Minibinder variants against a Chloroflexota MPN domain protein

The target is an MPN domain-containing protein from Chloroflexota, and the sequence used may be a single domain of it. Its site consists of a helical face, a neighboring strand and an adjoining loop.

Target sequence: MESLKLLRRHLQEMQDHIFQNLPEEACGMLGGRENQVNVVIPITNQAHSPVRYYMEPVEMLKAFEWLEEIQMEMIATFHSHPLGPLQPSETDIQEFAYPGTAMLIWSPVYENHWDVKGFIIEGSDYREIPLIVLES

Starting binder, 79 residues: MSLEEAIIEGFQYLFSRSDEKDIEALLDFLENETFEEAVERYRENGVDINDEDLEEFLRRFIPVMKRHLRIMIRRVREQ

Predicted structure:
């Protein structure tokens, strides 16, 4: 995957979920086809922690079933680092095993400013990919 | 073990596989396992839920796992 395409409303949906769960990490799934995001699926963080996330398993199961029903795939995950940094942690790298799936991380970079970056996990390393924000 | 814990262990096992041979082996295991064998495997792990609910869960979860493994194999091979 060279880039991920998403709509401004998808960014807003992720941000709303993240802000509703502060100071805890929030998480979820992005469904779509190829590299185009079509749906945002917020998932409960079962860890209930500002420094860890763990997607609620029954919600994950329901999400995968729903994606099949609408003929889409999980093409990315997203989660927040309320305490920073805006990059994958060692745990994120070691526990991420979704071939061809992007990892989006949201984090504050300045006082009231949040940013988001997309990554591909490759073995024990990662690379950043462009997020292409389309209007609508 | 609760049903939630069994789901967690299943996803952890599924998502710890990134090597094509491991993914293929797990898919082959799931394709050759009968439904009754799957129920017994979860029951032997001490899942604390009645048989009817366990069977309903497994009818949903096993197809999801198989589909995800097929997607993962496709994506690995496209690299």
């Amino acid at each position: 995957m060279e880039s991920l395409k998403l709509l401004r409303r998808h960014l807003q949906e992720m941000q709303d979920h993240i802000f509703q769960n502060l100071p805890e990490e929030a998480c979820g799934m992005l469904g779509g086809r190829e590299n185009q995001v079509n749906v945002v699926i917020p998932i409960t963080n079962q860890a209930h922690s500002p420094v860890r996330y763990y997607m609620e398993p029954v919600e994950m199961l329901k999400a995968f079933e729903w994606l099949e029903e609408i003929q889409m795939e999980m093409i990315a995950t997203f989660h927040s680092h309320p305490l920073g940094p805006l990059q994958p942690s060692e745990t994120d790298i070691q526990e991420f095993a979704y071939p061809g799936t992007a990892m989006l991380i949201w984090s504050p970079v300045y006082e009231n400013h949040w940013d988001v970056k997309g990554f591909i996990i490759e073995g024990s390393d990662y690379r950043e990919i462009p997020l292409i924000v389309l209007e609508s | 073990m609760s049903l939630e814990e069994a789901i967690i262990e299943g996803f952890q096992y599924l998502f710890s596989r990134s090597d094509e041979k491991d993914i293929e082996a797990l898919l082959d295991f799931l394709e050759n396992e009968t439904f009754e064998e799957a129920v017994e495997r979860y029951r032997e792990n001490g899942v604390d839920i009645n048989d009817e609910d366990l069977e309903e869960f497994l009818r949903r979860f096993i197809p999801v796992m198989k589909r995800h493994l097929r997607i993962m194999i496709r994506r690995v091979r496209e690299q």

The target's helical face runs from P57 to E68, the strand includes E73 and M74, and the loop spans F96 to T101. The binder meets them with helices 1 and 4. All structures and outcomes here are computed, and none has been checked by experiment. Each step makes one or more swaps in the parent, meaning the best design so far.

Step 1. F15S replaces a helix 1 ring that rests against target M60, F64 and Y98. After the swap, the binder is predicted to hold the target about as tightly as the parent does, and the parent stays. S15 touches target A97 and hydrogen-bonds to its backbone, while the binder shifts to bring its E4 and E5 against the target helix. These gains may offset the lost aromatic packing.

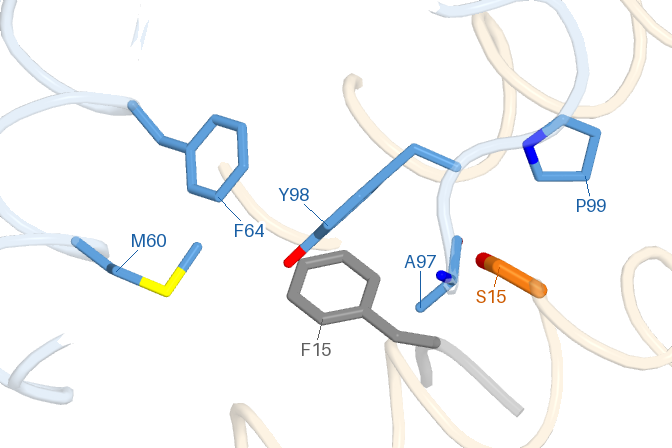
F15S beside target M60, F64, A97 and Y98, with the old side chain gray, the new one orange and target residues blue. Here and below, any dashes link polar atoms that lie close in one sampled model; the description keeps to bonds found in a majority of the models.

Step 2. I8G/F11Y changes two helix 1 residues: I8 lies against target Y54 and P57, and F11 against P57, M60, L61 and F64. The modeled complex suggests that the pair greatly tightens binding, and it becomes the parent. G8 only grazes the target, while Y11 keeps most of the ring's packing and hydrogen-bonds to the L61 backbone. Binder F15, H68 and R75 also gain hydrogen bonds to the target loop. Less bulk at position 8 may let the binder settle better, but neither swap can be credited alone.

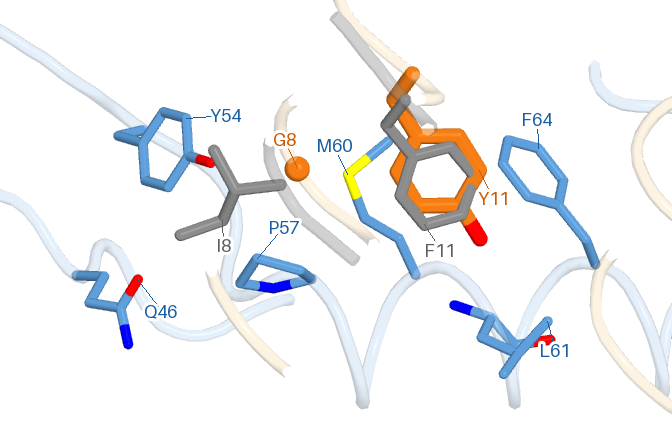
I8G/F11Y with target Y54, P57, M60, L61 and F64.

Step 3. S18R/R75G alters a loop serine that brushes target A97 and a helix 4 arginine. R75 forms a salt bridge with target E73 and hydrogen-bonds to T101 and the backbones of M74, P99 and G100. Grafting the pair onto the parent greatly loosens its predicted grip, so it is dropped. The variant cannot be placed reliably on the target. Loss of the arginine's network is a likely cause, though S18R may contribute.

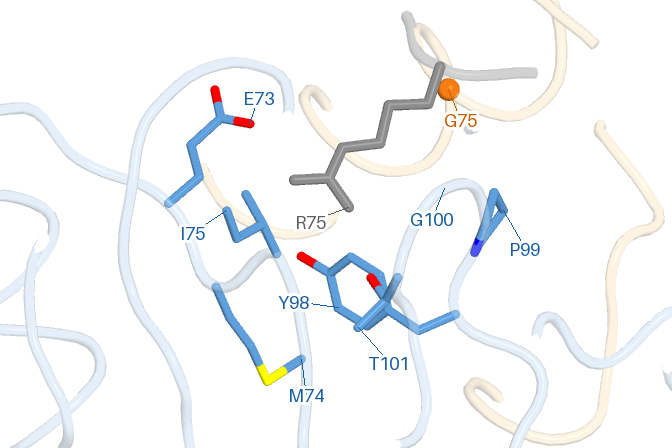
R75G, overlaid on the parent's pose, with target E73, M74, P99, G100 and T101.

Step 4. R75I/V76L replaces the same arginine and the adjacent valine, which touches target P99. As a result, predicted affinity decreases sharply, and the parent stays. The model settles on no dependable arrangement. Isoleucine can supply neither the charge nor the side-chain hydrogen bonds of arginine, which probably matters, and the larger leucine could also crowd P99.

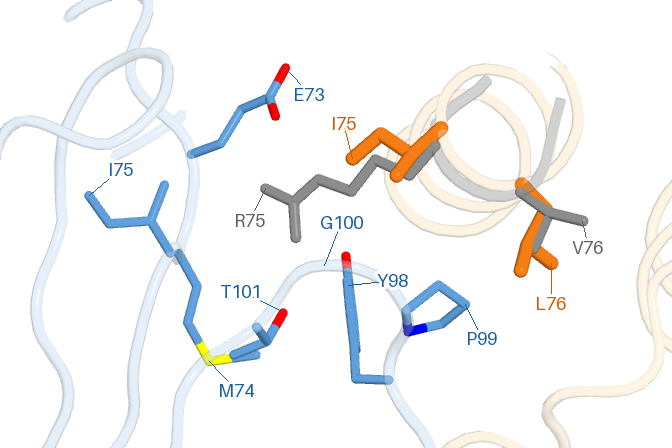
R75I/V76L, overlaid on the parent's pose, with target E73, M74 and P99 to T101.

Step 5. S18Y/M72E changes the serine near target A97 and a helix 4 methionine that lies on target Y98 and P99. After these swaps, the binder is expected to hold on far more loosely than the parent does, and neither is kept. Its position is too uncertain to read contacts from. A carboxylate plausibly fits poorly against those two rings, but the bulky tyrosine at position 18 could share the blame.

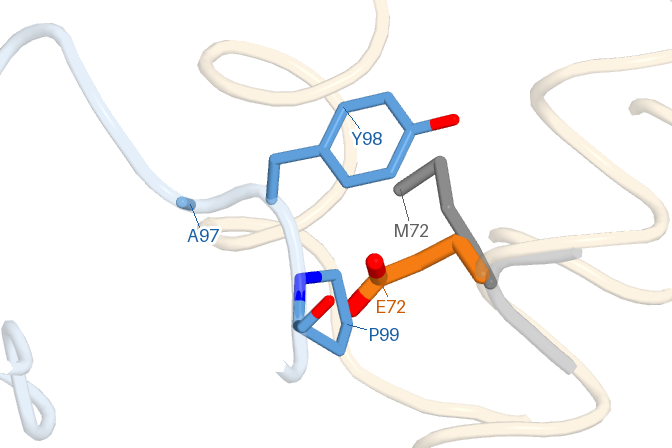
M72E, overlaid on the parent's pose, with target A97, Y98 and P99.

Step 6. E4I/V64A replaces a helix 1 glutamate close to the like-charged target E56 and a helix 4 valine seated on target L61 and F64. Modeling suggests that the pair greatly loosens binding, so it is discarded. No trustworthy complex emerges. Alanine may leave a gap over the hydrophobic face that outweighs any relief of repulsion, although the two effects are not separated.

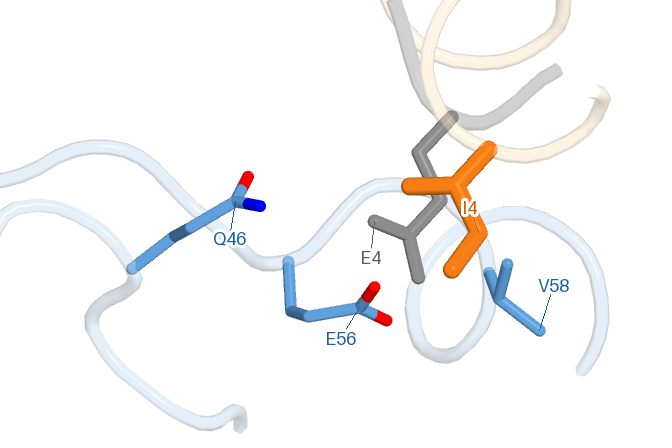
E4I with target Q46, E56 and V58.

Step 7. I71S changes a helix 4 residue in contact with target E73 and Y98. Putting it into the parent greatly weakens the predicted grip, and the parent is retained. The binder has no well-defined placement, but the loss belongs to this single swap. Serine is probably too small and polar to fill the space between the target's strand and loop.

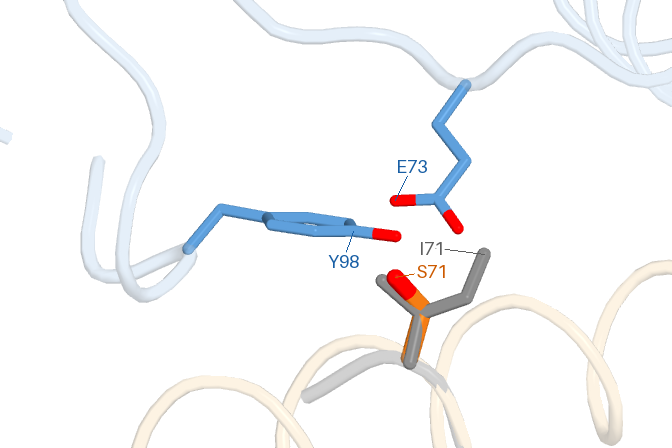
I71S, overlaid on the parent's pose, with target E73 and Y98.

Step 8. M72Y/R75L replaces the methionine on target Y98 and P99 and the arginine that links target E73 to the loop. Computed affinity falls steeply as a result, and the pair is dropped. Again the model offers no reliable contacts. Leucine cannot reproduce the arginine's polar bonds, and a rigid tyrosine may fit less easily than flexible methionine.

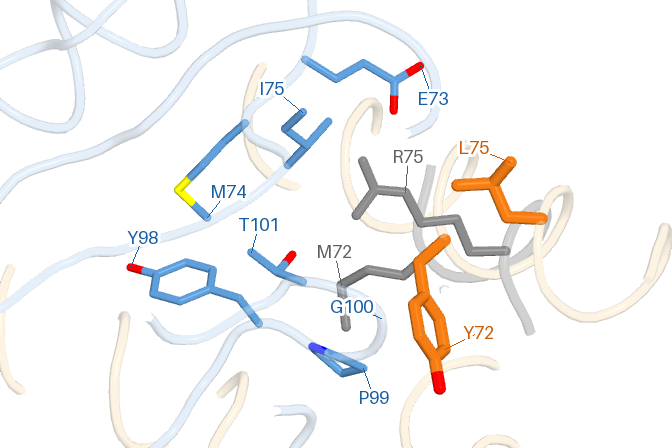
M72Y/R75L with target E73, M74 and Y98 to T101.

Step 9. H68Q/I71N alters two helix 4 residues. H68 touches target F64 and Y98 and hydrogen-bonds to the latter, while I71 touches E73 and Y98. With both swaps, the binder is predicted to hold on far more loosely than the parent, which stays. Q68 still meets F64 and N71 still meets E73, but both lose Y98, and binder R75 loses target P99. A weaker hold on the loop likely outweighs a new salt bridge from binder R67 to target E68.

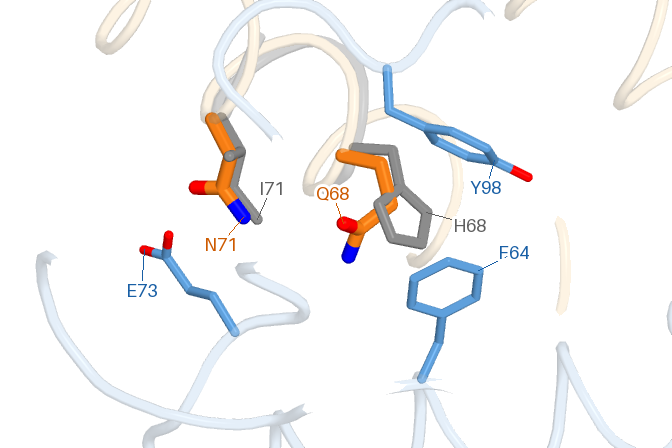
H68Q/I71N with target F64, E73 and Y98.

Step 10. H68Q alone replaces the histidine on target F64 and Y98. The modeled complex suggests that it tightens binding, and it is carried forward. Q68 keeps the F64 contact and the hydrogen bond to Y98, and binder F15 now reaches target M74. Flexible glutamine may make that bond with less crowding. This also points to I71N as the damaging swap in step 9, in line with step 7.

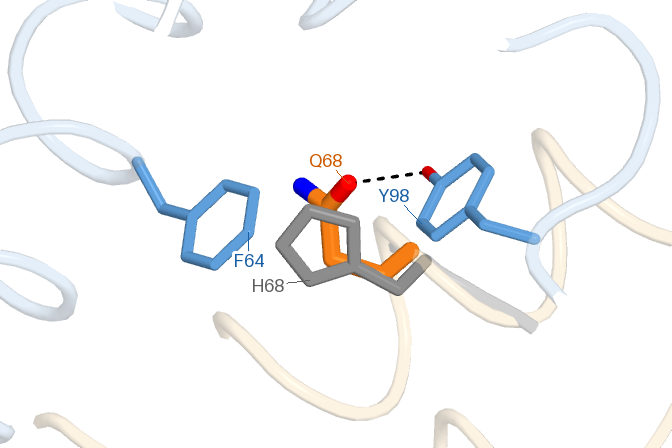
H68Q with target F64 and Y98.

Step 11. Y11F/P63K changes the tyrosine that touches target P57, M60 and F64 and bonds to the L61 backbone, plus a helix 4 proline with no lasting target contact. Grafting the pair onto the parent improves its predicted grip, and both are kept. F11 sits against M60, L61 and F64, while K63 just brushes target E68. The tyrosine hydroxyl thus appears dispensable. Removing proline may make helix 4 more regular, though the gain cannot be assigned to either swap.

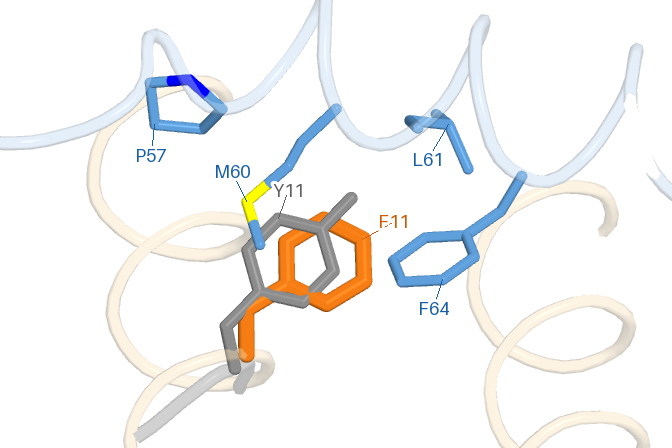
Y11F with target P57, M60, L61 and F64.

Step 12. I7E replaces a helix 1 isoleucine resting on target P57. As a result, predicted affinity decreases sharply, and the swap is dropped. E7 makes no persistent contact, binder F11 loses target L61, and binder F15 loses M60, despite new hydrogen bonds from the binder backbone to target Y54. A charge beside this nonpolar patch probably disturbs the seating of both rings.

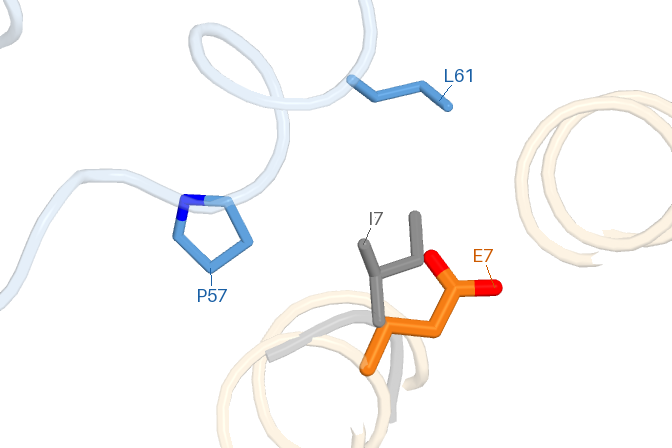
I7E with target P57 and L61.

Step 13. I7L/F57M changes that isoleucine on target P57 and a helix 4 phenylalanine on target L61. After the swaps, the binder is predicted to hold on more tightly than the parent does, and it becomes the new parent. L7 lightly touches P57 and L61, and binder M57 meets target V58. Binder F15 gains a backbone hydrogen bond with target Y98, while binder S18 and R60 reach A97 and L61, respectively. Reshaping these side chains while keeping them nonpolar may let the rest of the interface close up.

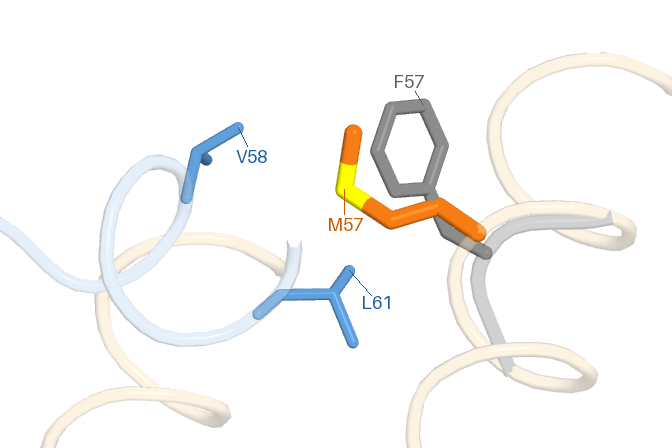
F57M with target V58 and L61.

Step 14. S16F/R17M alters the end of helix 1 and the following loop, where S16 skims target E95 and A97, and R17 skims A97 to P99. The model suggests that binding is essentially unchanged, so the parent stays. F16 lies against E95, M17 remains marginal, and binder L14 reaches target Y98. These positions seem too peripheral for added nonpolar surface to matter much.

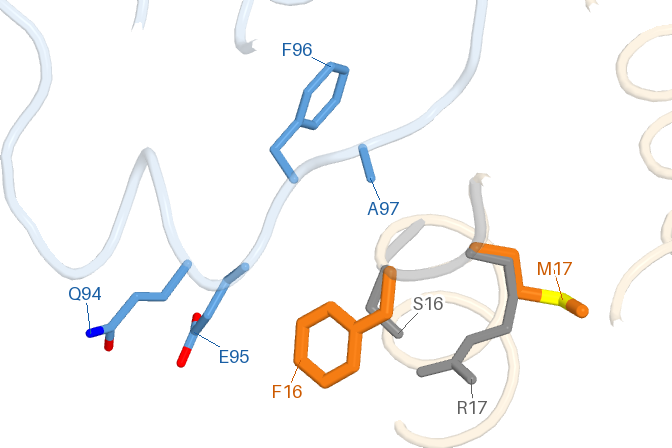
S16F/R17M with target Q94, E95, F96 and A97.

Step 15. M57W/R60K replaces the methionine on target V58 and a helix 4 arginine that touches target L61 and forms a salt bridge with E65. Adding the pair to the parent loosens its predicted grip, and it is not kept. W57 covers V58 and L61, but K60 only touches E65, without the salt bridge. The backbone bond from binder F15 to target Y98 also disappears. The shorter reach of lysine, the bulk of tryptophan or both may be responsible.

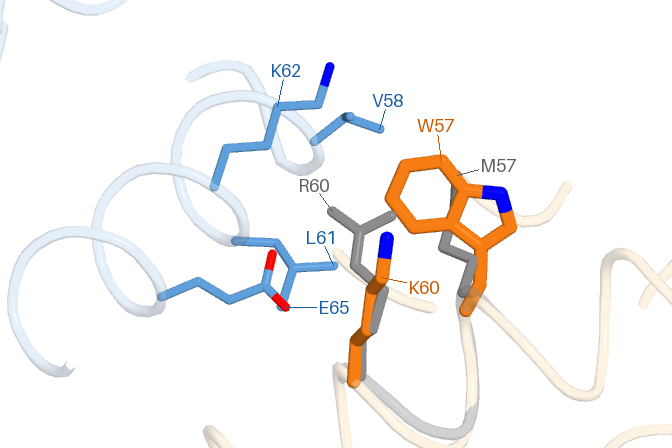
M57W/R60K with target V58, L61, K62 and E65.

Step 16. S18D/R75P replaces the serine now resting on target A97 and the arginine bonded to target E73, M74 and P99 to T101. Computed affinity drops greatly as a result, and the parent stays. Neither new residue keeps a stable contact, and binder F15 loses target M60, M74 and its backbone bond to Y98. Proline removes the arginine's network and may distort helix 4, though a cost from S18D cannot be excluded.

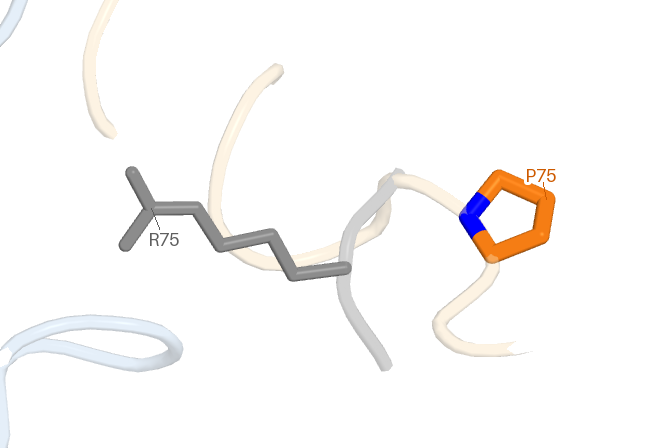
R75P, with the parent binder overlaid on the variant's pose.

The best design overall comes from step 13 and is predicted to bind far better than the start. It carries I7L/I8G/F57M/P63K/H68Q, with position 11 back at phenylalanine.

Final sequence: MSLEEALGEGFQYLFSRSDEKDIEALLDFLENETFEEAVERYRENGVDINDEDLEEMLRRFIKVMKRQLRIMIRRVREQ

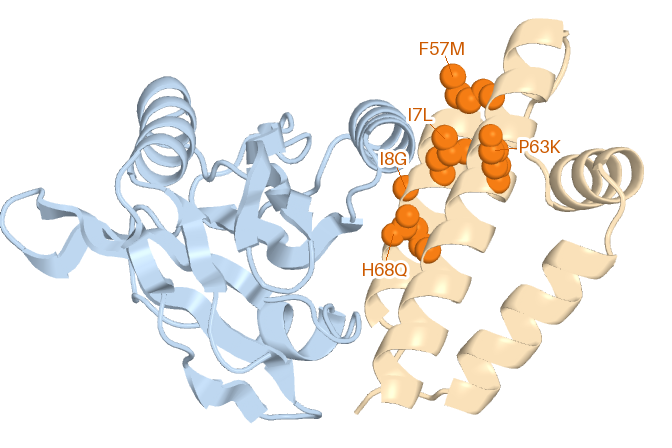
The whole final complex, with the target pale blue, the binder pale orange and side chains that differ from the start as orange spheres.

The predictions favor a binder that covers target M60, L61 and F64 with nonpolar side chains, here F11, F15 and V64, although serine at 15 is tolerated with a shifted pose. Around this core they favor a nonpolar residue at 7, glycine at 8, methionine at 57, lysine over proline at 63, and arginine at 60 to pair with target E65. Most of these preferences come from paired swaps.

Toward the target's strand and loop, the favored binder has glutamine at 68 to hydrogen-bond with Y98, hydrophobic side chains at 71 and 72, and arginine at 75 to tie E73 to the loop backbone. The clearest things to avoid are a negative charge at 7 and a small polar residue at 71. Replacing R75 also looks costly, since every variant without it is predicted to bind far worse, though each carries a second swap.